# Designing a nanobody against a Eubacteriales nucleotidyltransferase domain-containing protein

Target sequence: MHSNKLVGDGKLDPLLEELKNELQKVYGSHLRSIILFGSYARGDYDPESDIDIMVLVDLDDAGQRQFSNALVEKVADIFIKYGVLISVIDSNYKDFNSRASYVPFYKNVIREGVVVYAV

Starting nanobody, numbered sequentially along its chain: QVQLQESGGGLVQAGGSLRLSCTASGRTFGVVLYGWFRQAPGKEREFVATVNLLLATTDYADSVKGRFTISRDNAKNTVYLQMNSLKPEDTAVYYCAATRRMLGPSDGEYLYWGQGTQVTVSS

Predicted starting complex, target first:
């Protein structure tokens, strides 16, 4: 019987749910997806590991920069609350989808990622 | 937390068609990879088809390519498997499966499973 948890043993679920809610406040309807990747998605993290997050948005580079300060503030708030650093990379949703087979980093995110939110 | 319910199975003559449905309920946000698997009596469960709703891609087992089509009704949390030109060797219990992972014809990657629906193709 498989677990009904979002990832692993479920210890990250409260953090990931809060992150989802805060990113919805930051990006509103521009938010398309939140993907956990890296050591936490693979299950091989240690106490020094950052939580690696990719955020897919329907914004170009200029639009993404408009939200950068708000994004950083929410990530810092979560760090203060949970004591773990979150490394967030935002990317354009269409660029991610169209380049997924070519860009090694995107291929890695697809290979190991766990989708927390998607619309 | 996610529940999958299959429907549409039954008895059909060789050469015929059926459409299977898989309806997801519960906490479905982030469940982006849906697959169909099948298991015939005395055989291991095998991959049939998958759709990735985030990447908008599909994949099929070689044995069903060109005959089966996986699709999604955007409005209804429902994934379909249209099965055409059915053969007796397509007889099996068909399972819908889903996961928050983005790759995986392997059934080990799928977290959520339906109960299965029987498809019987008579010769």
């Amino acid at each position: 019987m498989h677990s009904n948890k979002l990832v692993g043993d479920g210890k990250l679920d409260p953090l990931l749910e809060e992150l989802k809610n805060e990113l919805q406040k930051v990006y509103g309807s521009h938010l398309r997806s939140i993907i956990l990747f890296g050591s936490y998605a693979r299950g091989d993290y240690d106490p020094e590991s950052d939580i690696d997050i990719m955020v897919l948005v329907d914004l170009d580079d200029a639009g993404q920069r408009q939200f950068s300060n708000a994004l950083v503030e929410k990530v810092a708030d979560i760090f203060i609350k949970y004591g773990v650093l979150i490394s967030v990379i935002d990317s354009n949703y269409k660029d991610f989808n169209s380049r997924a087979s070519y860009v090694p980093f995107y291929k890695n995110v697809i290979r190991e990622g766990v989708v927390v939110y998607a619309v | 937390q996610v529940q999958l319910q299959e429907s549409g199975g039954g008895l059909v003559q060789a050469g015929g068609s059926l459409r299977l449905s898989c309806t997801a309920s519960g906490r479905t946000f982030g469940v982006v990879l849906y697959g169909w698997f099948r298991q015939a009596p005395g055989k291991e469960r095998e991959f049939v088809a998958t759709v990735n709703l985030l990447l908008a891609t599909t994949d099929y087992a070689d044995s069903v390519k060109g005959r089966f089509t996986i699709s999604r009704d955007n409005a209804k949390n429902t994934v379909y498997l249209q099965m055409n030109s059915l053969k007796p060797e397509d007889t099996a219990v068909y399972y819908c499966a889903a996961t928050r992972r983005m790759l995986g014809p392997s059934d080990g990657e799928y977290l959520y499973w339906g109960q299965g629906t029987q498809v019987t193709v008579s010769s």

All structures and binding outcomes here are computed predictions, and none comes from a laboratory measurement.

## L54S and L111H

Problem: The binder's L54, in CDR2, lies against target F96 and V115, and its backbone hydrogen-bonds to Y93 and N97. In CDR3, L111 only grazes target S3. What happens when they become serine and histidine?

Solution: The design is predicted to bind far worse than the start, and no reliable pose emerges. Losing leucine's hydrophobic contacts at 54 is a likely cause, though the two changes are not tested apart.

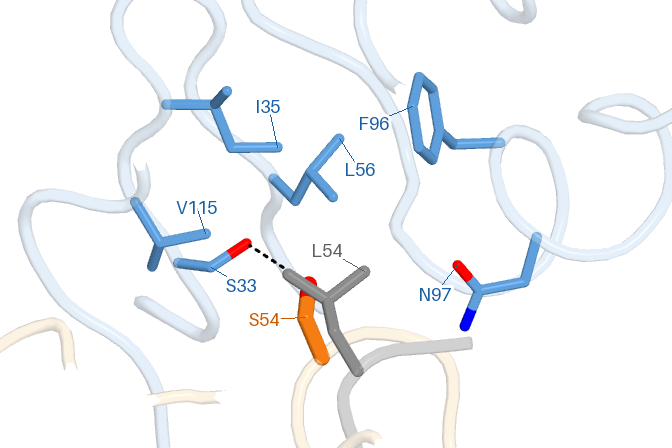
L54S is shown with the old side chain in gray, the new in orange, and target residues including F96, N97 and V115 in blue. These views use one predicted model apiece and draw its polar contacts as dashes; only those that persist from model to model count as bonds in the text.

## R101M

Problem: In the binder's CDR3, R101 hydrogen-bonds to the backbone of target A41 and E112 and rests on V114. How does methionine compare?

Solution: The predicted effect is negative, so the starting design stays. The binder's placement becomes uncertain. Methionine offers a long chain but cannot donate arginine's hydrogen bonds, which may contribute.

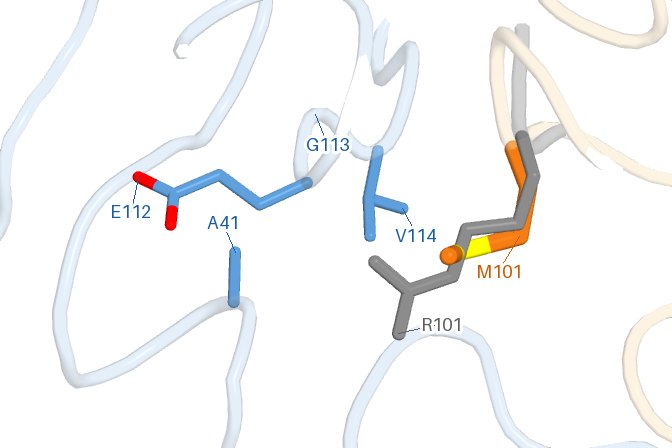
R101M is shown with target A41, E112 and V114.

## R100E

Problem: The binder's R100, also in CDR3, touches target L6 and pairs backbone to backbone with V115. What does reversing its charge do?

Solution: R100E is predicted to improve binding greatly, giving the best design so far. The V115 bond persists, the L6 contact drops away, and binder F29 gains a backbone hydrogen bond with target A118. Glutamate may let the loops settle better along this target strand, but no salt bridge explains the size of the gain.

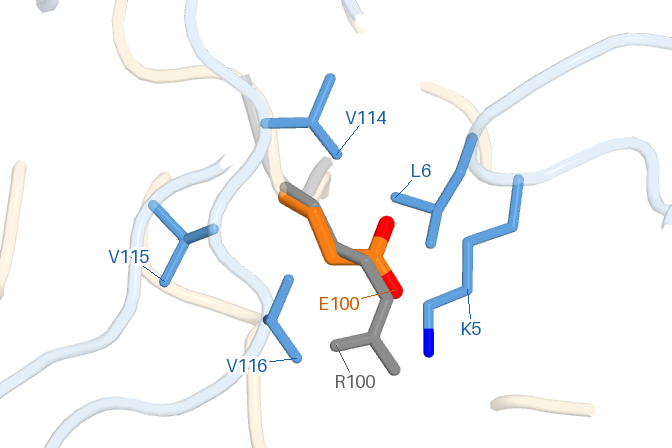
R100E is shown with target K5, L6 and V115.

## F29N and R101Y

Problem: In CDR1, the binder's F29 leans on target K20 and shares a backbone bond with A118. Binder R101 still reaches target A41, E112 and V114. What follows from asparagine at 29 and tyrosine at 101?

Solution: Predicted binding is about the same, and neither change is kept. N29 retains the A118 bond and meets target Y117, while Y101 lies against target H2 and V114. This packing may offset the loss of arginine's hydrogen bonds and of binder L54's bond to target Y93.

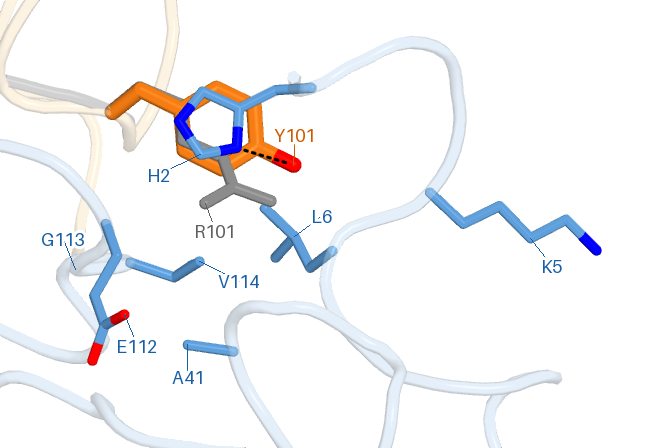
R101Y is shown with target H2, E112 and V114.

## R101H

Problem: The binder's R101 extends past target V114 to the backbone of A41 and E112. How does histidine fare there?

Solution: It is computed to be strongly unfavorable, with no dependable pose. Histidine may be too short for arginine's hydrogen bonds and too small to pack as tyrosine does.

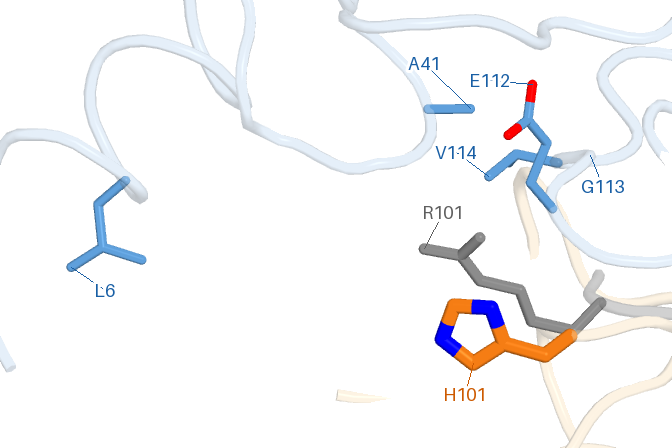
R101H is shown with target A41, E112 and V114.

## A56E and M102T

Problem: The binder's A56, in CDR2, has no consistent partner, whereas M102, in CDR3, nestles among target I35, I110, G113 and V115. What if they become glutamate and threonine?

Solution: The pair is predicted to bind far worse than the best design so far. E56 only brushes target R32. T102 touches target I110 and hydrogen-bonds to its backbone but loses the other contacts, and binder L54 leaves target V115. An underfilled hydrophobic patch is the likelier cause.

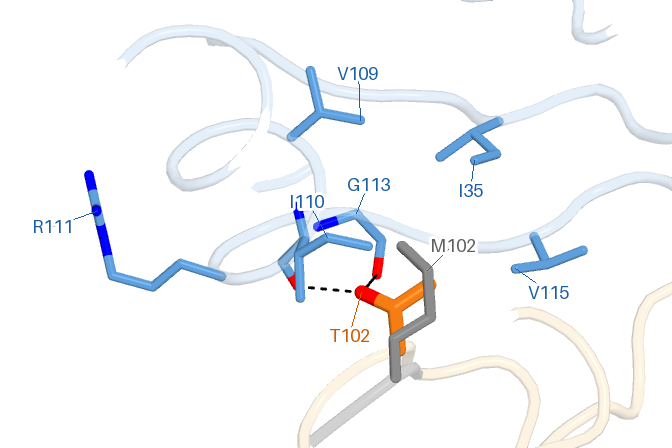
M102T is shown with target I35, I110 and V115.

## E100Y and R101S

Problem: Binder E100 pairs with the backbone of target V115, while R101 engages target A41, E112 and V114. What is the effect of tyrosine and serine in their places?

Solution: The predicted effect is strongly negative. Without a trustworthy pose, contacts cannot divide the blame, although serine is presumably too short to replace arginine's interactions.

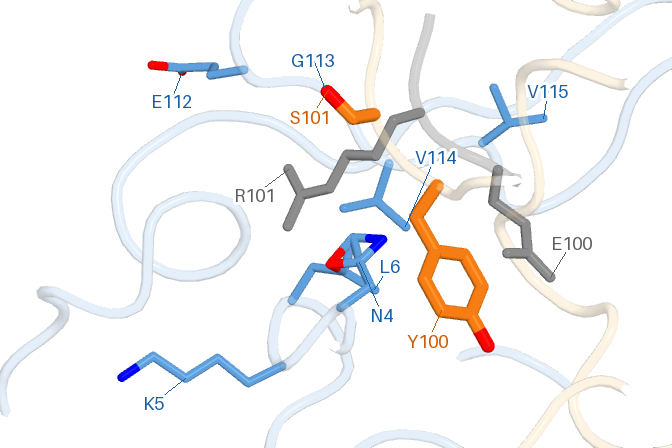
E100Y and R101S are shown with target L6, E112, V114 and V115.

## E100Y

Problem: Now only binder E100, the backbone partner of target V115, becomes tyrosine, and R101 stays. How does this design compare?

Solution: This change alone is predicted to impair binding severely. Y100 keeps the V115 bond and adds contact with target L6, so the contacts do not explain the loss. The missing negative charge or the ring's bulk may matter.

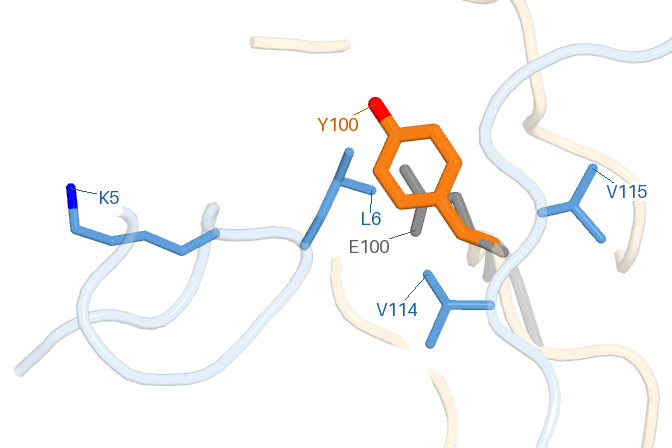
E100Y is shown with target K5, L6 and V115.

## M102Q

Problem: The binder's M102 fills the space between target I35, I110, G113 and V115. What does glutamine, of similar length, do here?

Solution: The design is predicted to bind far worse and cannot be placed with confidence. A polar amide probably suits these greasy surroundings poorly, since burying it costs hydrogen bonds to water.

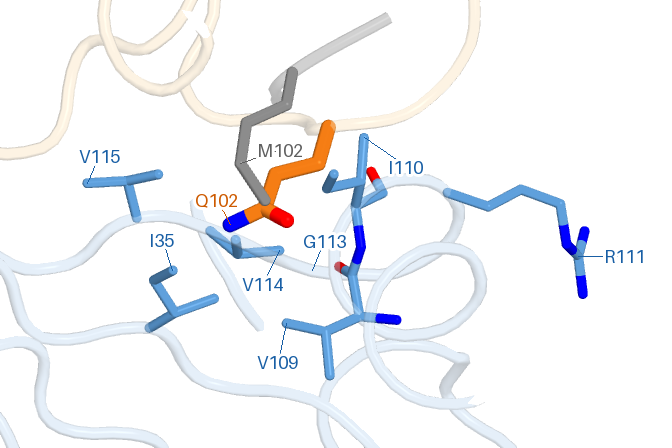
M102Q is laid onto the earlier design's pose, with target I35, I110 and V115.

## F29E

Problem: Binder F29 sets its ring against target K20 and its backbone against A118. What happens with glutamate instead?

Solution: The change is computed to be favorable and joins R100E in the best design so far. E29 keeps the A118 bond, touches target K20 and Y117, and forms a salt bridge with K20. That attraction seems to outweigh repulsion from nearby target E17.

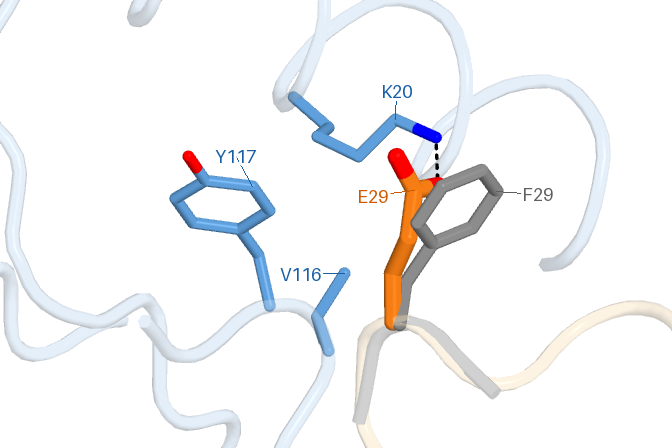
F29E is shown with target K20, V116 and Y117.

## V32I and E100S

Problem: The binder's V32, in CDR1, rests on target V115. Binder E100 bonds to the same residue's backbone and now also touches target L6. How do isoleucine at 32 and serine at 100 fare?

Solution: Together they are predicted to impair binding. Both V115 interactions survive and binder M102 gains target V109, but S100 does not reach L6. Losing glutamate is a plausible cause, though V32I may contribute.

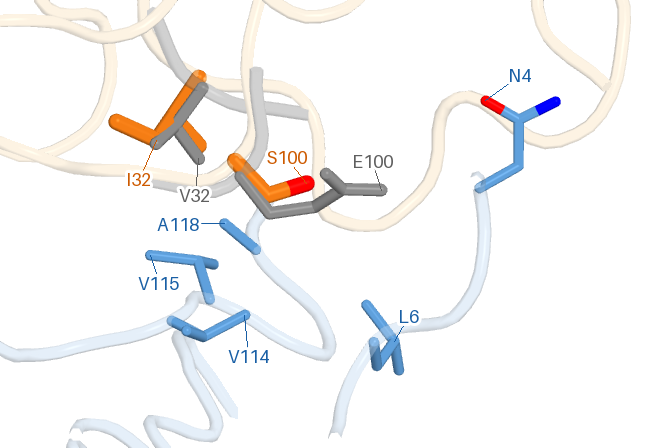
E100S and V32I are shown with target L6, V115 and A118.

## A56E and G104A

Problem: Neither the binder's A56 nor its G104, in CDR3, makes lasting contact with the target. What comes of glutamate at 56 and alanine at 104?

Solution: This design is predicted to bind better, and both changes are carried forward. E56 forms a salt bridge with target R32 and a hydrogen bond to Y93, while binder L54 loses target F96. The new polar contacts offer an explanation, but A104, still without a partner, might help by stiffening the loop.

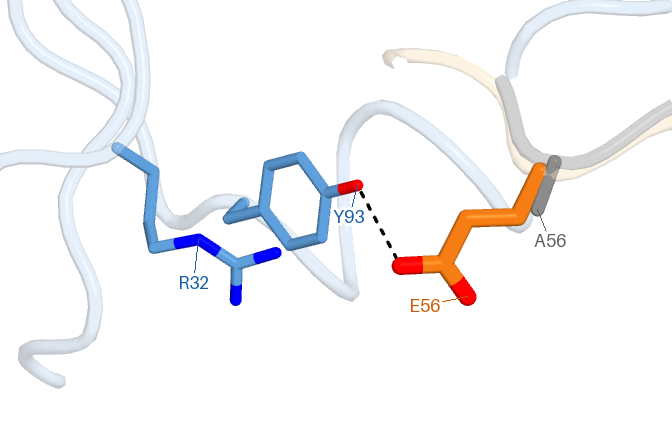
A56E is shown with target R32 and Y93.

## M102V

Problem: Binder M102 contacts target I35, I110, G113 and V115. Valine is also hydrophobic, but short and branched. How does it compare?

Solution: The predicted effect is negative. V102 keeps I110 and G113 and adds a backbone bond with G113, yet misses I35 and V115. Binder L54 and L103 also lose target V115 and R111, respectively. Reach appears to matter alongside hydrophobicity.

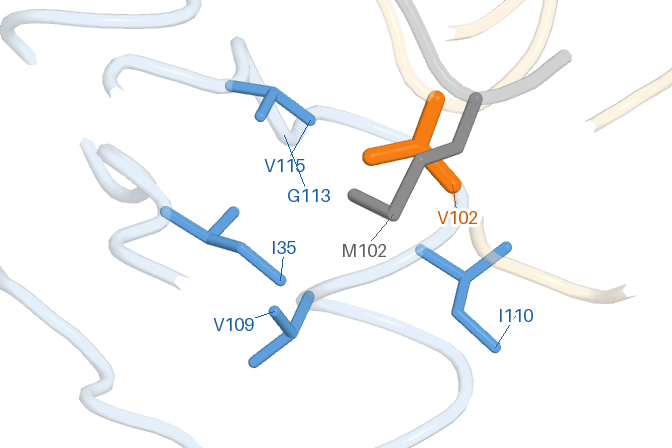
M102V is shown with target I35, I110, G113 and V115.

## E100R

Problem: The binder's E100 touches target L6 and pairs with V115. With glutamates now at 29 and 56, what does restoring arginine do?

Solution: The reversal is computed to be unfavorable. R100 keeps both contacts and adds target V114, but binder E29 loses its backbone bond with target A118. This mirrors R100E and suggests that position 100 influences how CDR1 sits.

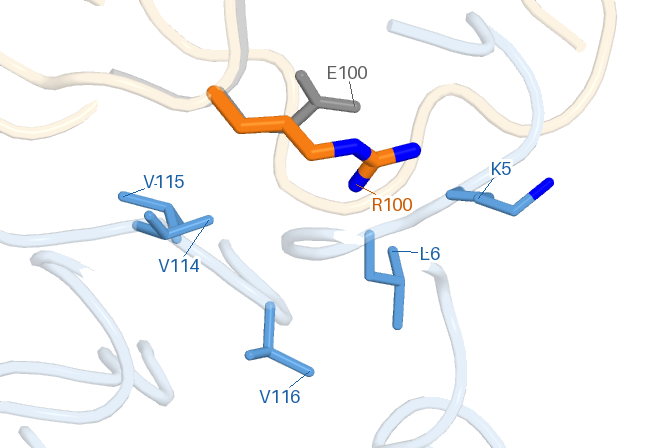
E100R is shown with target L6, V114 and V115.

## V32N

Problem: Binder V32 lies against target V115. What happens when it becomes asparagine?

Solution: V32N is predicted to bind worse. N32 still touches V115, but binder L54 no longer does, even as binder M102 gains contacts with target F96 and G113. A polar group probably disturbs the hydrophobic cluster around V115.

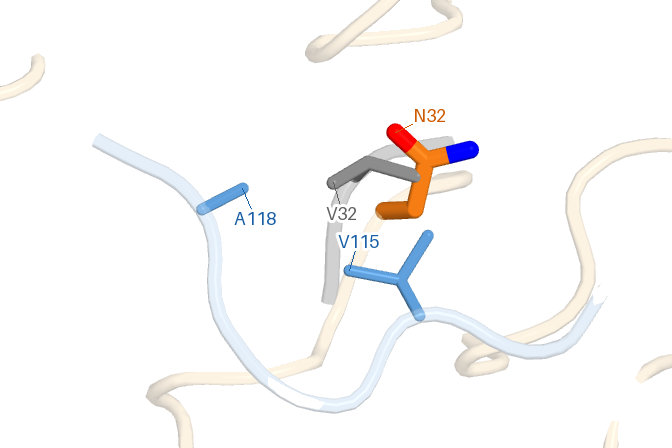
V32N is shown with target V115 and A118.

## E56Y and Y112D

Problem: Binder E56 pairs with the charge of target R32 and hydrogen-bonds to Y93. The binder's Y112, in CDR3, has no regular contact. What if they become tyrosine and aspartate?

Solution: The predicted effect is large and negative. Y56 hydrogen-bonds to R32 without a salt bridge, and target Y93 loses its bonds to binder positions 54 and 56. Those losses could account for the result, but Y112D cannot be ruled out.

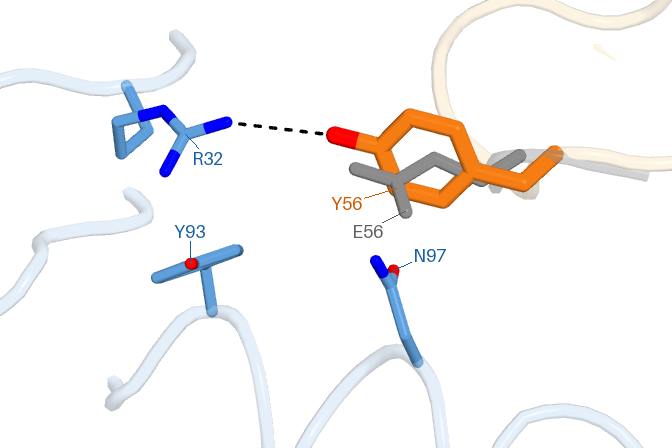
E56Y is shown with target R32, Y93 and N97.

## M102T

Problem: Binder M102 spans target I35, I110, G113 and V115. How does threonine fare as the sole change to the best design so far?

Solution: It is predicted to impair binding, so methionine stays. T102 hydrogen-bonds to the backbone of I110 and G113 but gives up I35 and V115, and binder L54 again leaves target V115. The added bonds apparently do not repay the lost packing.

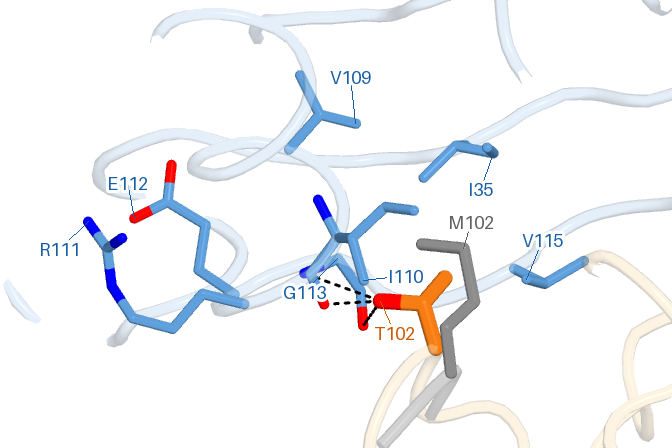
M102T is shown with target I35, I110, G113 and V115.

## The design with F29E, A56E, R100E and G104A

The best design overall carries these four changes. It is predicted to bind far better than the start, with a confidently modelled interface.

Final sequence: QVQLQESGGGLVQAGGSLRLSCTASGRTEGVVLYGWFRQAPGKEREFVATVNLLLETTDYADSVKGRFTISRDNAKNTVYLQMNSLKPEDTAVYYCAATERMLAPSDGEYLYWGQGTQVTVSS

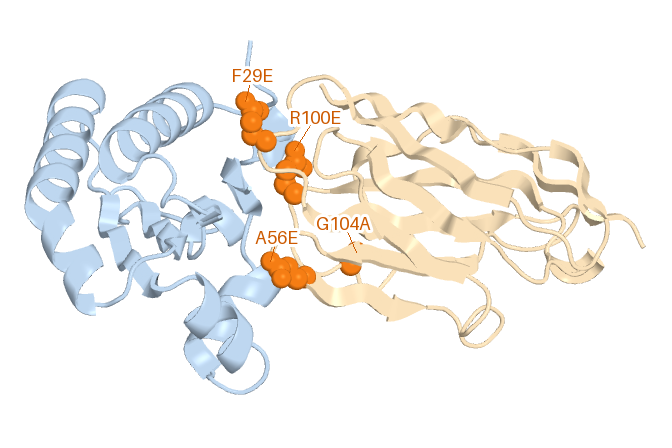
The whole complex is shown with the target in pale blue, the binder in pale orange, and the side chains changed by F29E, A56E, R100E and G104A as orange spheres.

## What this target wants from a binder

The predictions favor a hydrophobic center, where binder V32, L54, L55, M102 and L103 cover target I35, I110 and V115. Position 102 does best with long, nonpolar methionine. Backbone hydrogen bonds from binder 100 and 29 to target V115 and A118 align the loops along the target's strand.

Around that center, they favor glutamate at binder 29, facing target K20, and probably at 56, facing R32, although the latter is favorable only in a design that also adds G104A. Glutamate is preferred at 100 too, for less obvious reasons. Arginine suits 101, where it reaches the target backbone, and tyrosine is tolerated alongside F29N.

The predictions argue against shorter or polar residues at binder 102, asparagine at 32, arginine or tyrosine at 100, methionine or histidine at 101, and probably serine at 54. Extra hydrogen bonds are not expected to help when they cost the central hydrophobic packing.